# Side-chain edits at the interface of a minibinder with a DUF424 family protein

## The starting design and its pose

The target was a DUF424 family protein from the TACK group, possibly a single domain of it, and the binder was a 66-residue miniprotein. All structures were computed, and every statement about binding rests on a prediction, not a measurement.

Target sequence: MACDEASRKQGFYVKVHCANDQVLVAACDAELLGKAIRTKGGLDIYVSERFYGGSLMTPEDALEAMKSATSLNLMGNRIVNLALSSKIGHPDSVMVVGGVAHLILIHV

Starting binder sequence: RKIIAISKKNRKESRRAVRRLVRAFEEAAAEAEEGELSEEKVEEFLDTIKELELQFEAFLEENEQQ

Co-folded model of the target and the binder:
Amino acid sequence: MACDEASRKQGFYVKVHCANDQVLVAACDAELLGKAIRTKGGLDIYVSERFYGGSLMTPEDALEAMKSATSLNLMGNRIVNLALSSKIGHPDSVMVVGGVAHLILIHV
Amino acid sequence: RKIIAISKKNRKESRRAVRRLVRAFEEAAAEAEEGELSEEKVEEFLDTIKELELQFEAFLEENEQQ
């Protein structure tokens, strides 16, 4: 078992937005925070620090936060793969914008 | 309890789900103005609403791989 994964920064930024009975977890791959993603139409989607810029979490802590949420907004190939591997969401529901996976789930 | 995945395949249902989520934050912003939370928290709710609406428009118009 190699230690390379533990020595690499593979964290995620996770911000919890609570409003009444909603617990919205906005999470992104840590390396994406604050960057712009160019859409096909030429518009930039920003990986907003105000929306995603919460706590830097390990995969395990990020997963726990995702399981506690009523809604998820996940930006990045790594965080989306983490969710799918834990049976959160389905591959059919992943949107790809500018080569970056985005998964939005809302409990109604 | 029902889970809605936001996607182009279920656009009408996606729009309703996003709108419901936005309304929860709108209601929270109104309550925070009544003095339960700081003005800083009101601003956070409004920023969250703006981001959700912006992303919804972008994602449904710019989905390249599904």

Target residues are marked as such throughout, and all others belong to the binder. Strand 1 and the adjoining loop paired with a target strand through backbone hydrogen bonds from K2, I4 and I6 to target V108, I106 and I104. Helix 1 laid L21 and F25 on the sheet around target L24. Along helix 2, D47 formed a salt bridge with target R50, T48 hydrogen-bonded to target H17, and L52 lay against target L24 and F51. Further on, Q55 hydrogen-bonded to target Y52 and N73, and F59 covered target M95.

The starting design was the first running best, and each new design was made from the running best and compared with it.

## The helical faces and the edge strand

Design 1 carried E43G+E64K, predicted to be a neutral change, and was not kept. In helix 2, E43 had only grazed target R50, and E64 target K40 and V96. Neither replacement made a lasting contact, suggesting that these peripheral glutamates contributed little.

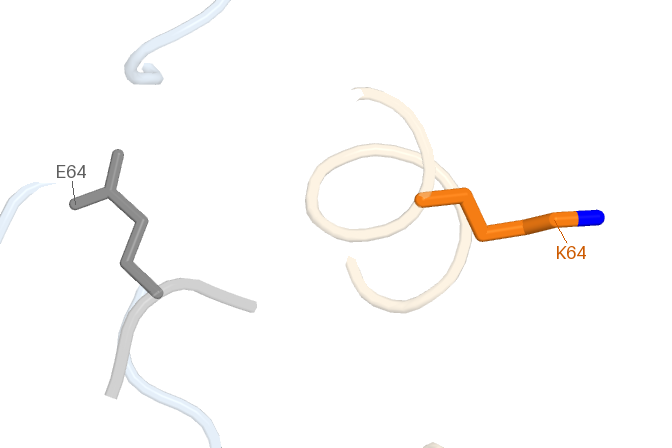
E64K, with the old binder laid onto the new pose and no target residue near enough to draw; in close-ups the old side chain is gray, the new one orange and target residues blue. Here and below, any dashes link polar atoms that lie close in one sampled model; some don't hold up in repeat predictions, and the text doesn't count them.

With F25Y+F45Q+T48V+E51L introduced in design 2, predicted affinity fell. Y25 gained a hydrogen bond to the backbone of target H17 but left target L24, as did L21 and L52. V48, lacking a hydroxyl, lost the threonine's hydrogen bond to target H17, while positions 45 and 51 kept their partners. Either loss may have mattered, and the edits were dropped.

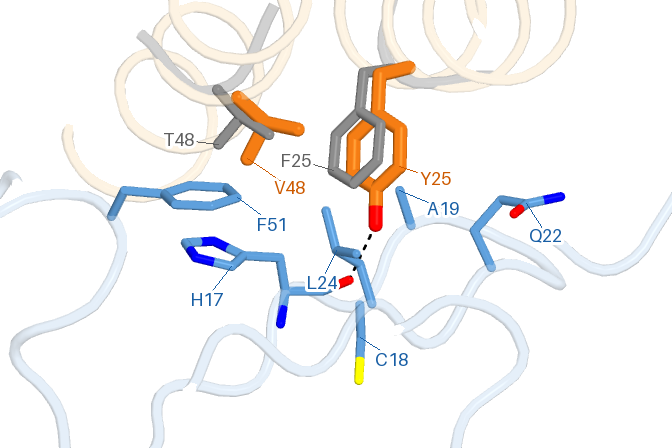
F25Y and T48V with target H17, A19, Q22, L24 and F51.

R1Y+I6V+F59W+E62D, placed in the running best as design 3, left predicted binding where it was and was not retained. V6 kept the backbone bond to target I104 but no longer reached target I106. W59 held target M95 while giving up target V97 and H102, and D62 preserved the bonds to the backbone of target K40 and G41. Y1, like the arginine, hardly engaged the target. The lost side-chain contacts appeared dispensable.

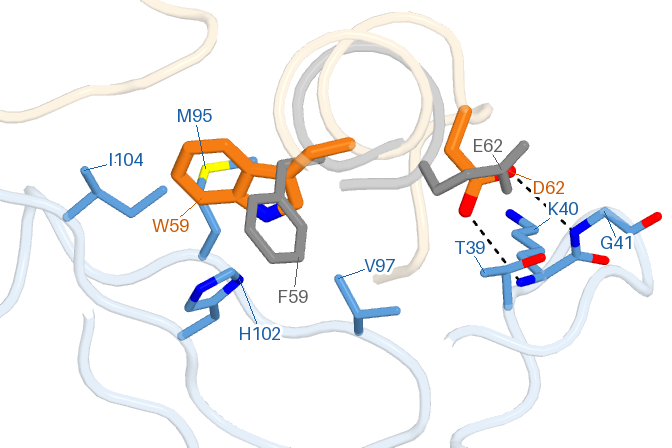
E62D and F59W with target T39, K40, G41, M95, V97 and H102.

For design 4, the model indicated that A5M+E43D left the interface about as strong as before. The longer methionine reached from strand 1 to target G89, H90, S93 and L105, where alanine had made only glancing contact. D43 remained marginal, and E62 lost its hold on target T39 and G41. The added surface brought no net benefit, and the running best stood.

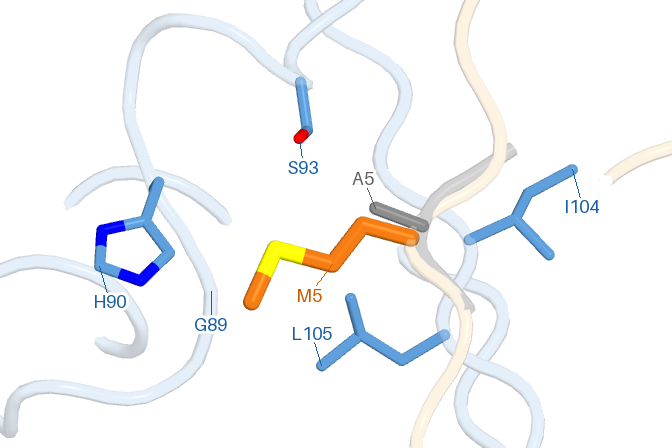
A5M with target G89, H90, S93, I104 and L105.

## The middle of helix 2

Weaker binding was computed for design 5, E51A+L52V, which was discarded. Both smaller side chains still touched target F51, but valine fell short of target L24. Leucine probably filled the space between these hydrophobic target residues better, although the shortening at position 51 may also have contributed.

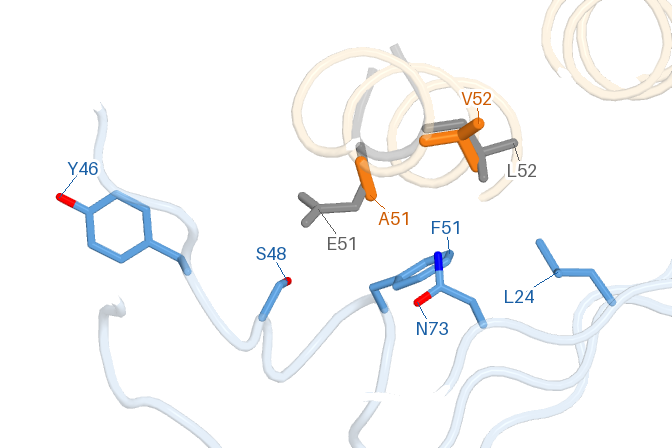
L52V and E51A with target L24, Y46, S48, F51 and N73.

Design 6, L52R+E64K, was a large predicted setback and was rejected. The complex could not be modelled with confidence, so no new contacts could be assigned. Since E64K had been tolerated in design 1, the likelier cause was a long, charged arginine at the hydrophobic site between target L24 and F51.

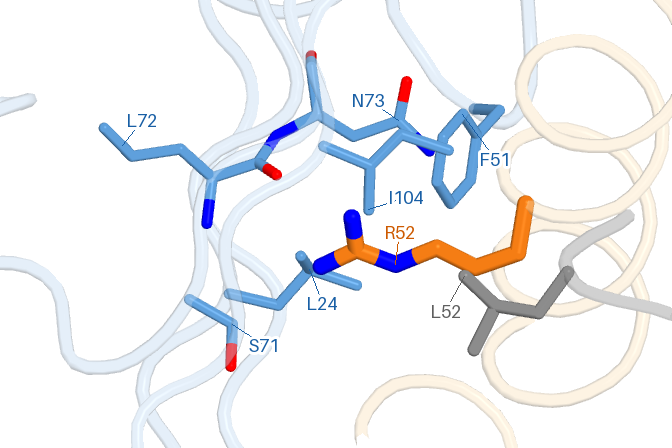
L52R, laid onto the earlier design's pose, with target L24, F51, S71, N73 and I104.

In design 7, F45M+D47N+Q55F+Q65N lowered the modelled affinity and was not adopted. F55 touched target I45, N73, M75 and H102, but a phenyl ring could not replace the glutamine's hydrogen bonds to target Y52 and N73. N47 lost the salt bridge to target R50, and neither M45 nor N65 held a contact. Extra hydrophobic contact apparently failed to make up for the polar interactions.

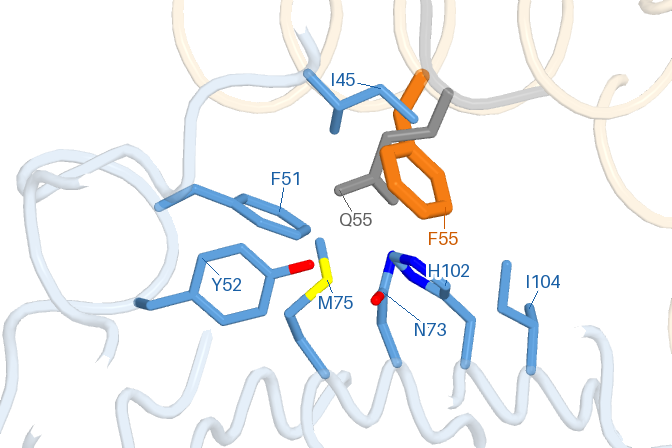
Q55F with target I45, Y52, N73, M75 and H102.

I3G+E44N+D47A+T48S, tested as design 8, shifted predicted binding sharply for the worse and was dropped. G3 made a backbone bond to target H107 but had no side chain to cover target L105, and the backbone bond from K2 to target V108 disappeared. A47 gave up the salt bridge, S48 lost the hydrogen bond to target H17, and N44 stayed peripheral. Strand and helix loosened together, so no single edit could be blamed.

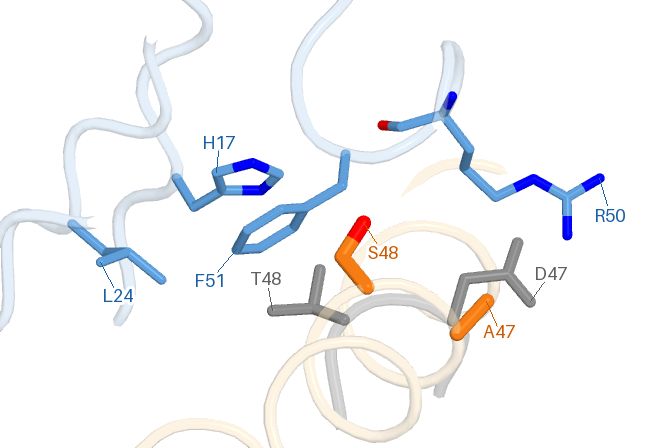
T48S and D47A with target H17, L24, R50 and F51.

## The flanks of the interface

According to the model, R20Y+F59I in design 9 strengthened the interface, and this became the running best. In helix 1, Y20 lay against target V108 as the arginine had, perhaps offering the valine a better nonpolar surface. I59 kept target M95 but not target V97 or H102. No new contact explained the gain, and the two edits were not separated.

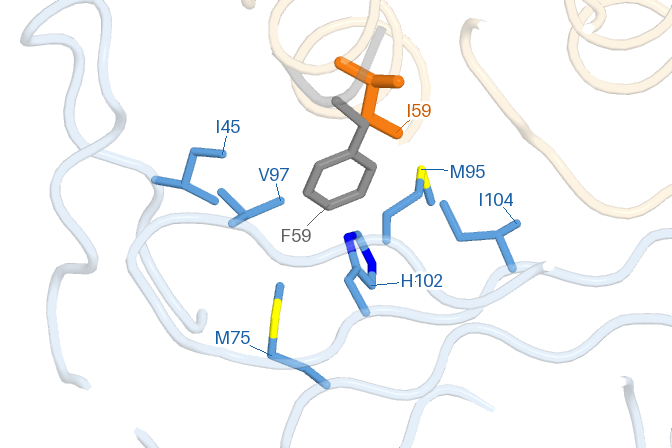
F59I with target I45, M75, M95, V97 and H102.

Essentially unaltered binding was computed for design 10, K2R+Y20E+E36G+L46E, which was not kept. R2 retained the backbone bond to target V108, and positions 36 and 46 made no lasting contact before or after. E20 largely withdrew from target V108, which argued against the tyrosine being essential.

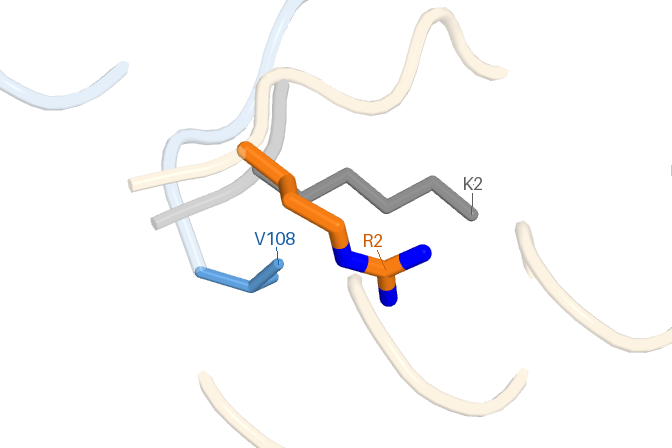
K2R with target V108.

Design 11, K2R+I4V+K9D+L46E, was neutral in the prediction and left the running best in place. R2 and V4 maintained the pairing with target V108 and I106, and both touched target V108. Positions 9 and 46 stayed clear of the target. Valine, β-branched like isoleucine, suits a strand and appeared to be large enough here.

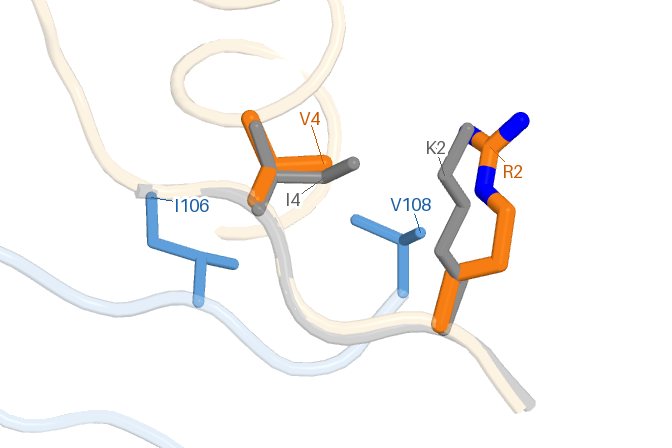
I4V and K2R with target I106 and V108.

When D47S+A58I was introduced in design 12, predicted affinity held steady, and the pair was not retained. Serine exchanged the salt bridge to target R50 for a hydrogen bond, suggesting that a negative charge was not required. I58 met target I45 just as alanine had, with no evident return on its bulk.

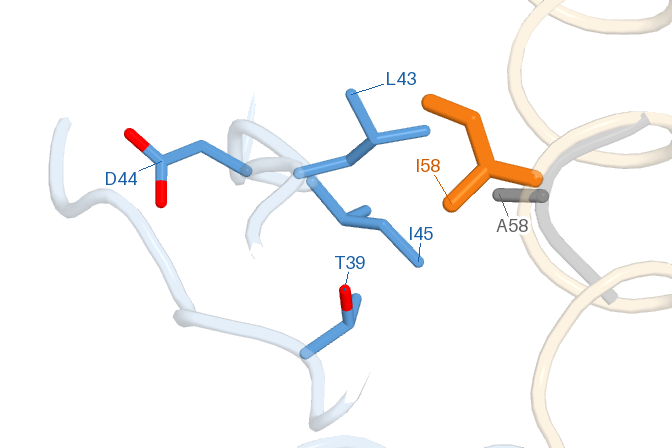
A58I with target T39, L43, D44 and I45.

## Contacts over the target sheet

S7A+L21F+E27V+L52I, in design 13, moved predicted binding unfavorably and was discarded. F21 lost target S71, I52 turned from target L24 and F51 to target I104, and F25 also left target L24. Positions 7 and 27 remained marginal. New hydrogen bonds from K9 and Y20 did not compensate, suggesting that side-chain shape around target L24 mattered as well as hydrophobicity.

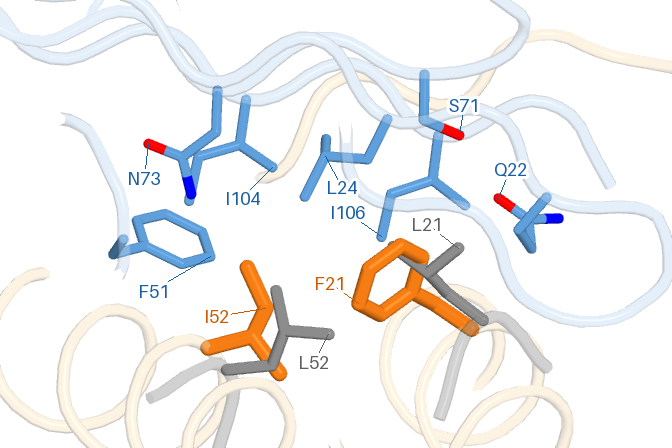
L21F and L52I with target Q22, L24, F51, S71, I104 and I106.

The model indicated that A5V+I6H+A17W+E61M greatly weakened the interface in design 14, which was rejected. H6 lost the backbone bond to target I104 and touched target M95 instead, while the bulky W17 moved from target I106 to target V108. V5 gained contact with target S93 and L105, and M61 with target L43. The likely cost was disruption of the strand pairing and of the cover over target I106.

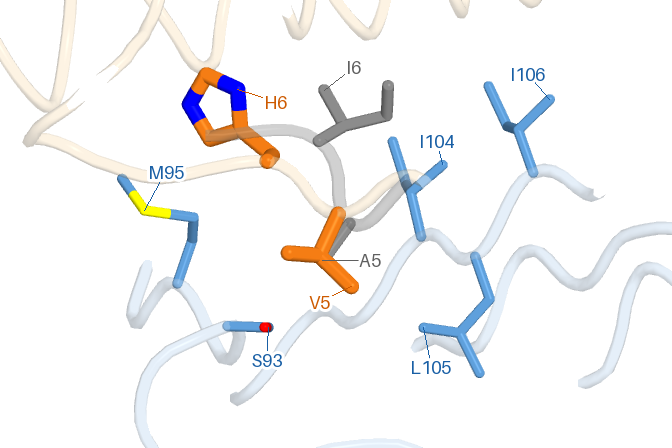
I6H and A5V with target S93, M95, I104, L105 and I106.

Much weaker binding was computed for design 15, E31Y+Q55I, and it was not adopted. I55 rested against target F51 and Y52 but could not hydrogen-bond to target Y52 or N73. Position 31 lost only a glancing contact with target N20. Together with design 7, this pointed to a need for the glutamine's amide.

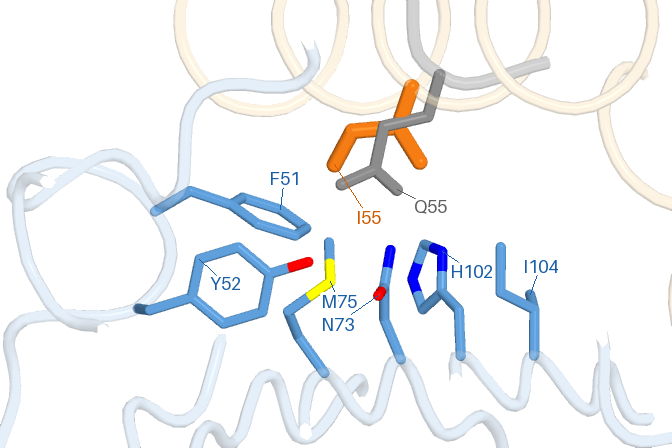
Q55I with target F51, Y52, N73, M75 and H102.

## Strand 1 and the polar contacts of helix 2

Design 16, K2H+I4V+K8A+D47S, was a predicted improvement and became the running best. H2 and V4 preserved the strand pairing and touched target V108, while position 8 stayed away from the target. S47 hydrogen-bonded to target R50, and E44 gained a salt bridge to target K15. I4V and D47S had each appeared in neutral designs, so the gain may have come from the other edits or from the combination.

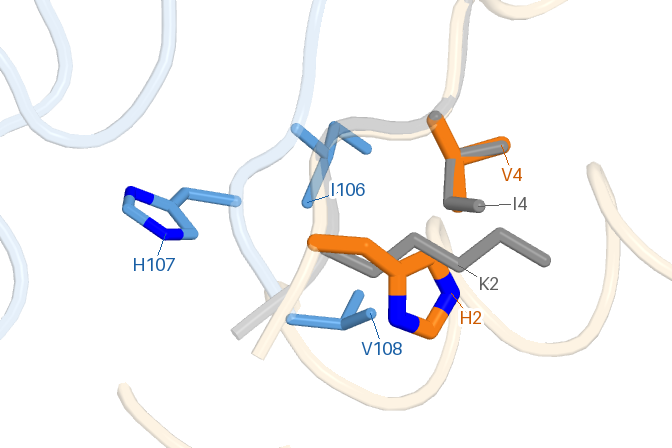
I4V and K2H with target I106, H107 and V108.

With R1W+Q55R+E61I+Q66S in design 17, predicted affinity fell steeply, and the edits were dropped. No reliable pose emerged. R1, E61 and Q66 had only brushed the target, whereas Q55 had bonded to target Y52 and N73, making its replacement the most plausible cause.

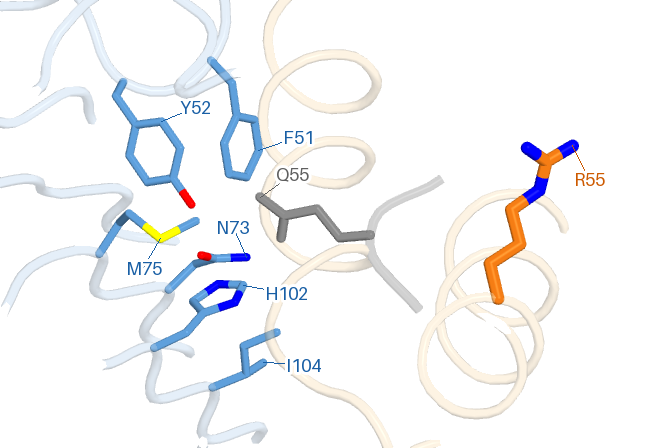
Q55R, laid onto the earlier design's pose, with target F51, Y52, N73, M75 and H102.

Y20N+A28R+Q55R+E61Q, in design 18, shifted modelled binding unfavorably and was not kept. R55 bonded to the backbone of target Y46 in place of target Y52 and N73, suggesting that arginine was too long for the glutamine's site. N20 released target V108, R28 added contact with target N20, and Q61 stayed peripheral. L21 also left target L24, and S47 lost its bond to target R50, so the cost may have been shared.

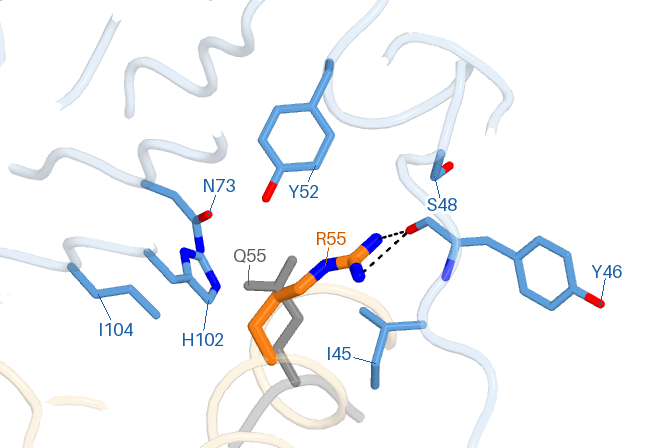
Q55R with target I45, Y46, Y52, N73 and H102.

## The final complex and what the target favors

The best design overall was design 16, which differed from the start by K2H+I4V+K8A+R20Y+D47S+F59I. Its interface was modelled with confidence, and its predicted binding was far better than that of the starting design.

Final binder sequence: RHIVAISAKNRKESRRAVRYLVRAFEEAAAEAEEGELSEEKVEEFLSTIKELELQFEAILEENEQQ

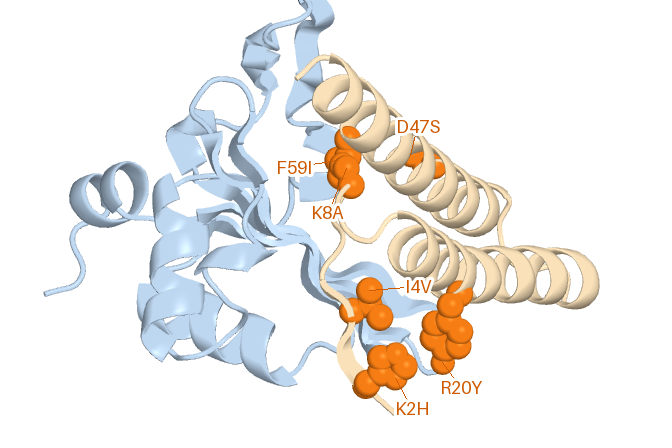
The whole final complex, with the target pale blue, the binder pale orange and side chains that differ from the start as orange spheres.

Although edits were always made in groups, the predictions favored a consistent pattern. The binder should pair its backbone with target I104, I106 and V108, using isoleucine at position 3, isoleucine or valine at 4 and 6, and a small residue at 17. Over target L24 and F51, the favored hydrophobic set was L21, F25 and L52. Glutamine at 55 for target Y52 and N73, and threonine at 48 for target H17, supplied polar contacts that no tested substitute reproduced.

Position 47 accepted aspartate or serine facing target R50. Y20 against target V108 and I59 against target M95 were favored as a pair, while positions away from the interface tolerated varied side chains. The predictions argued against charge or β-branching at 52, hydrophobic residues or arginine at 55, and combinations that broke the strand pairing or uncovered target L24.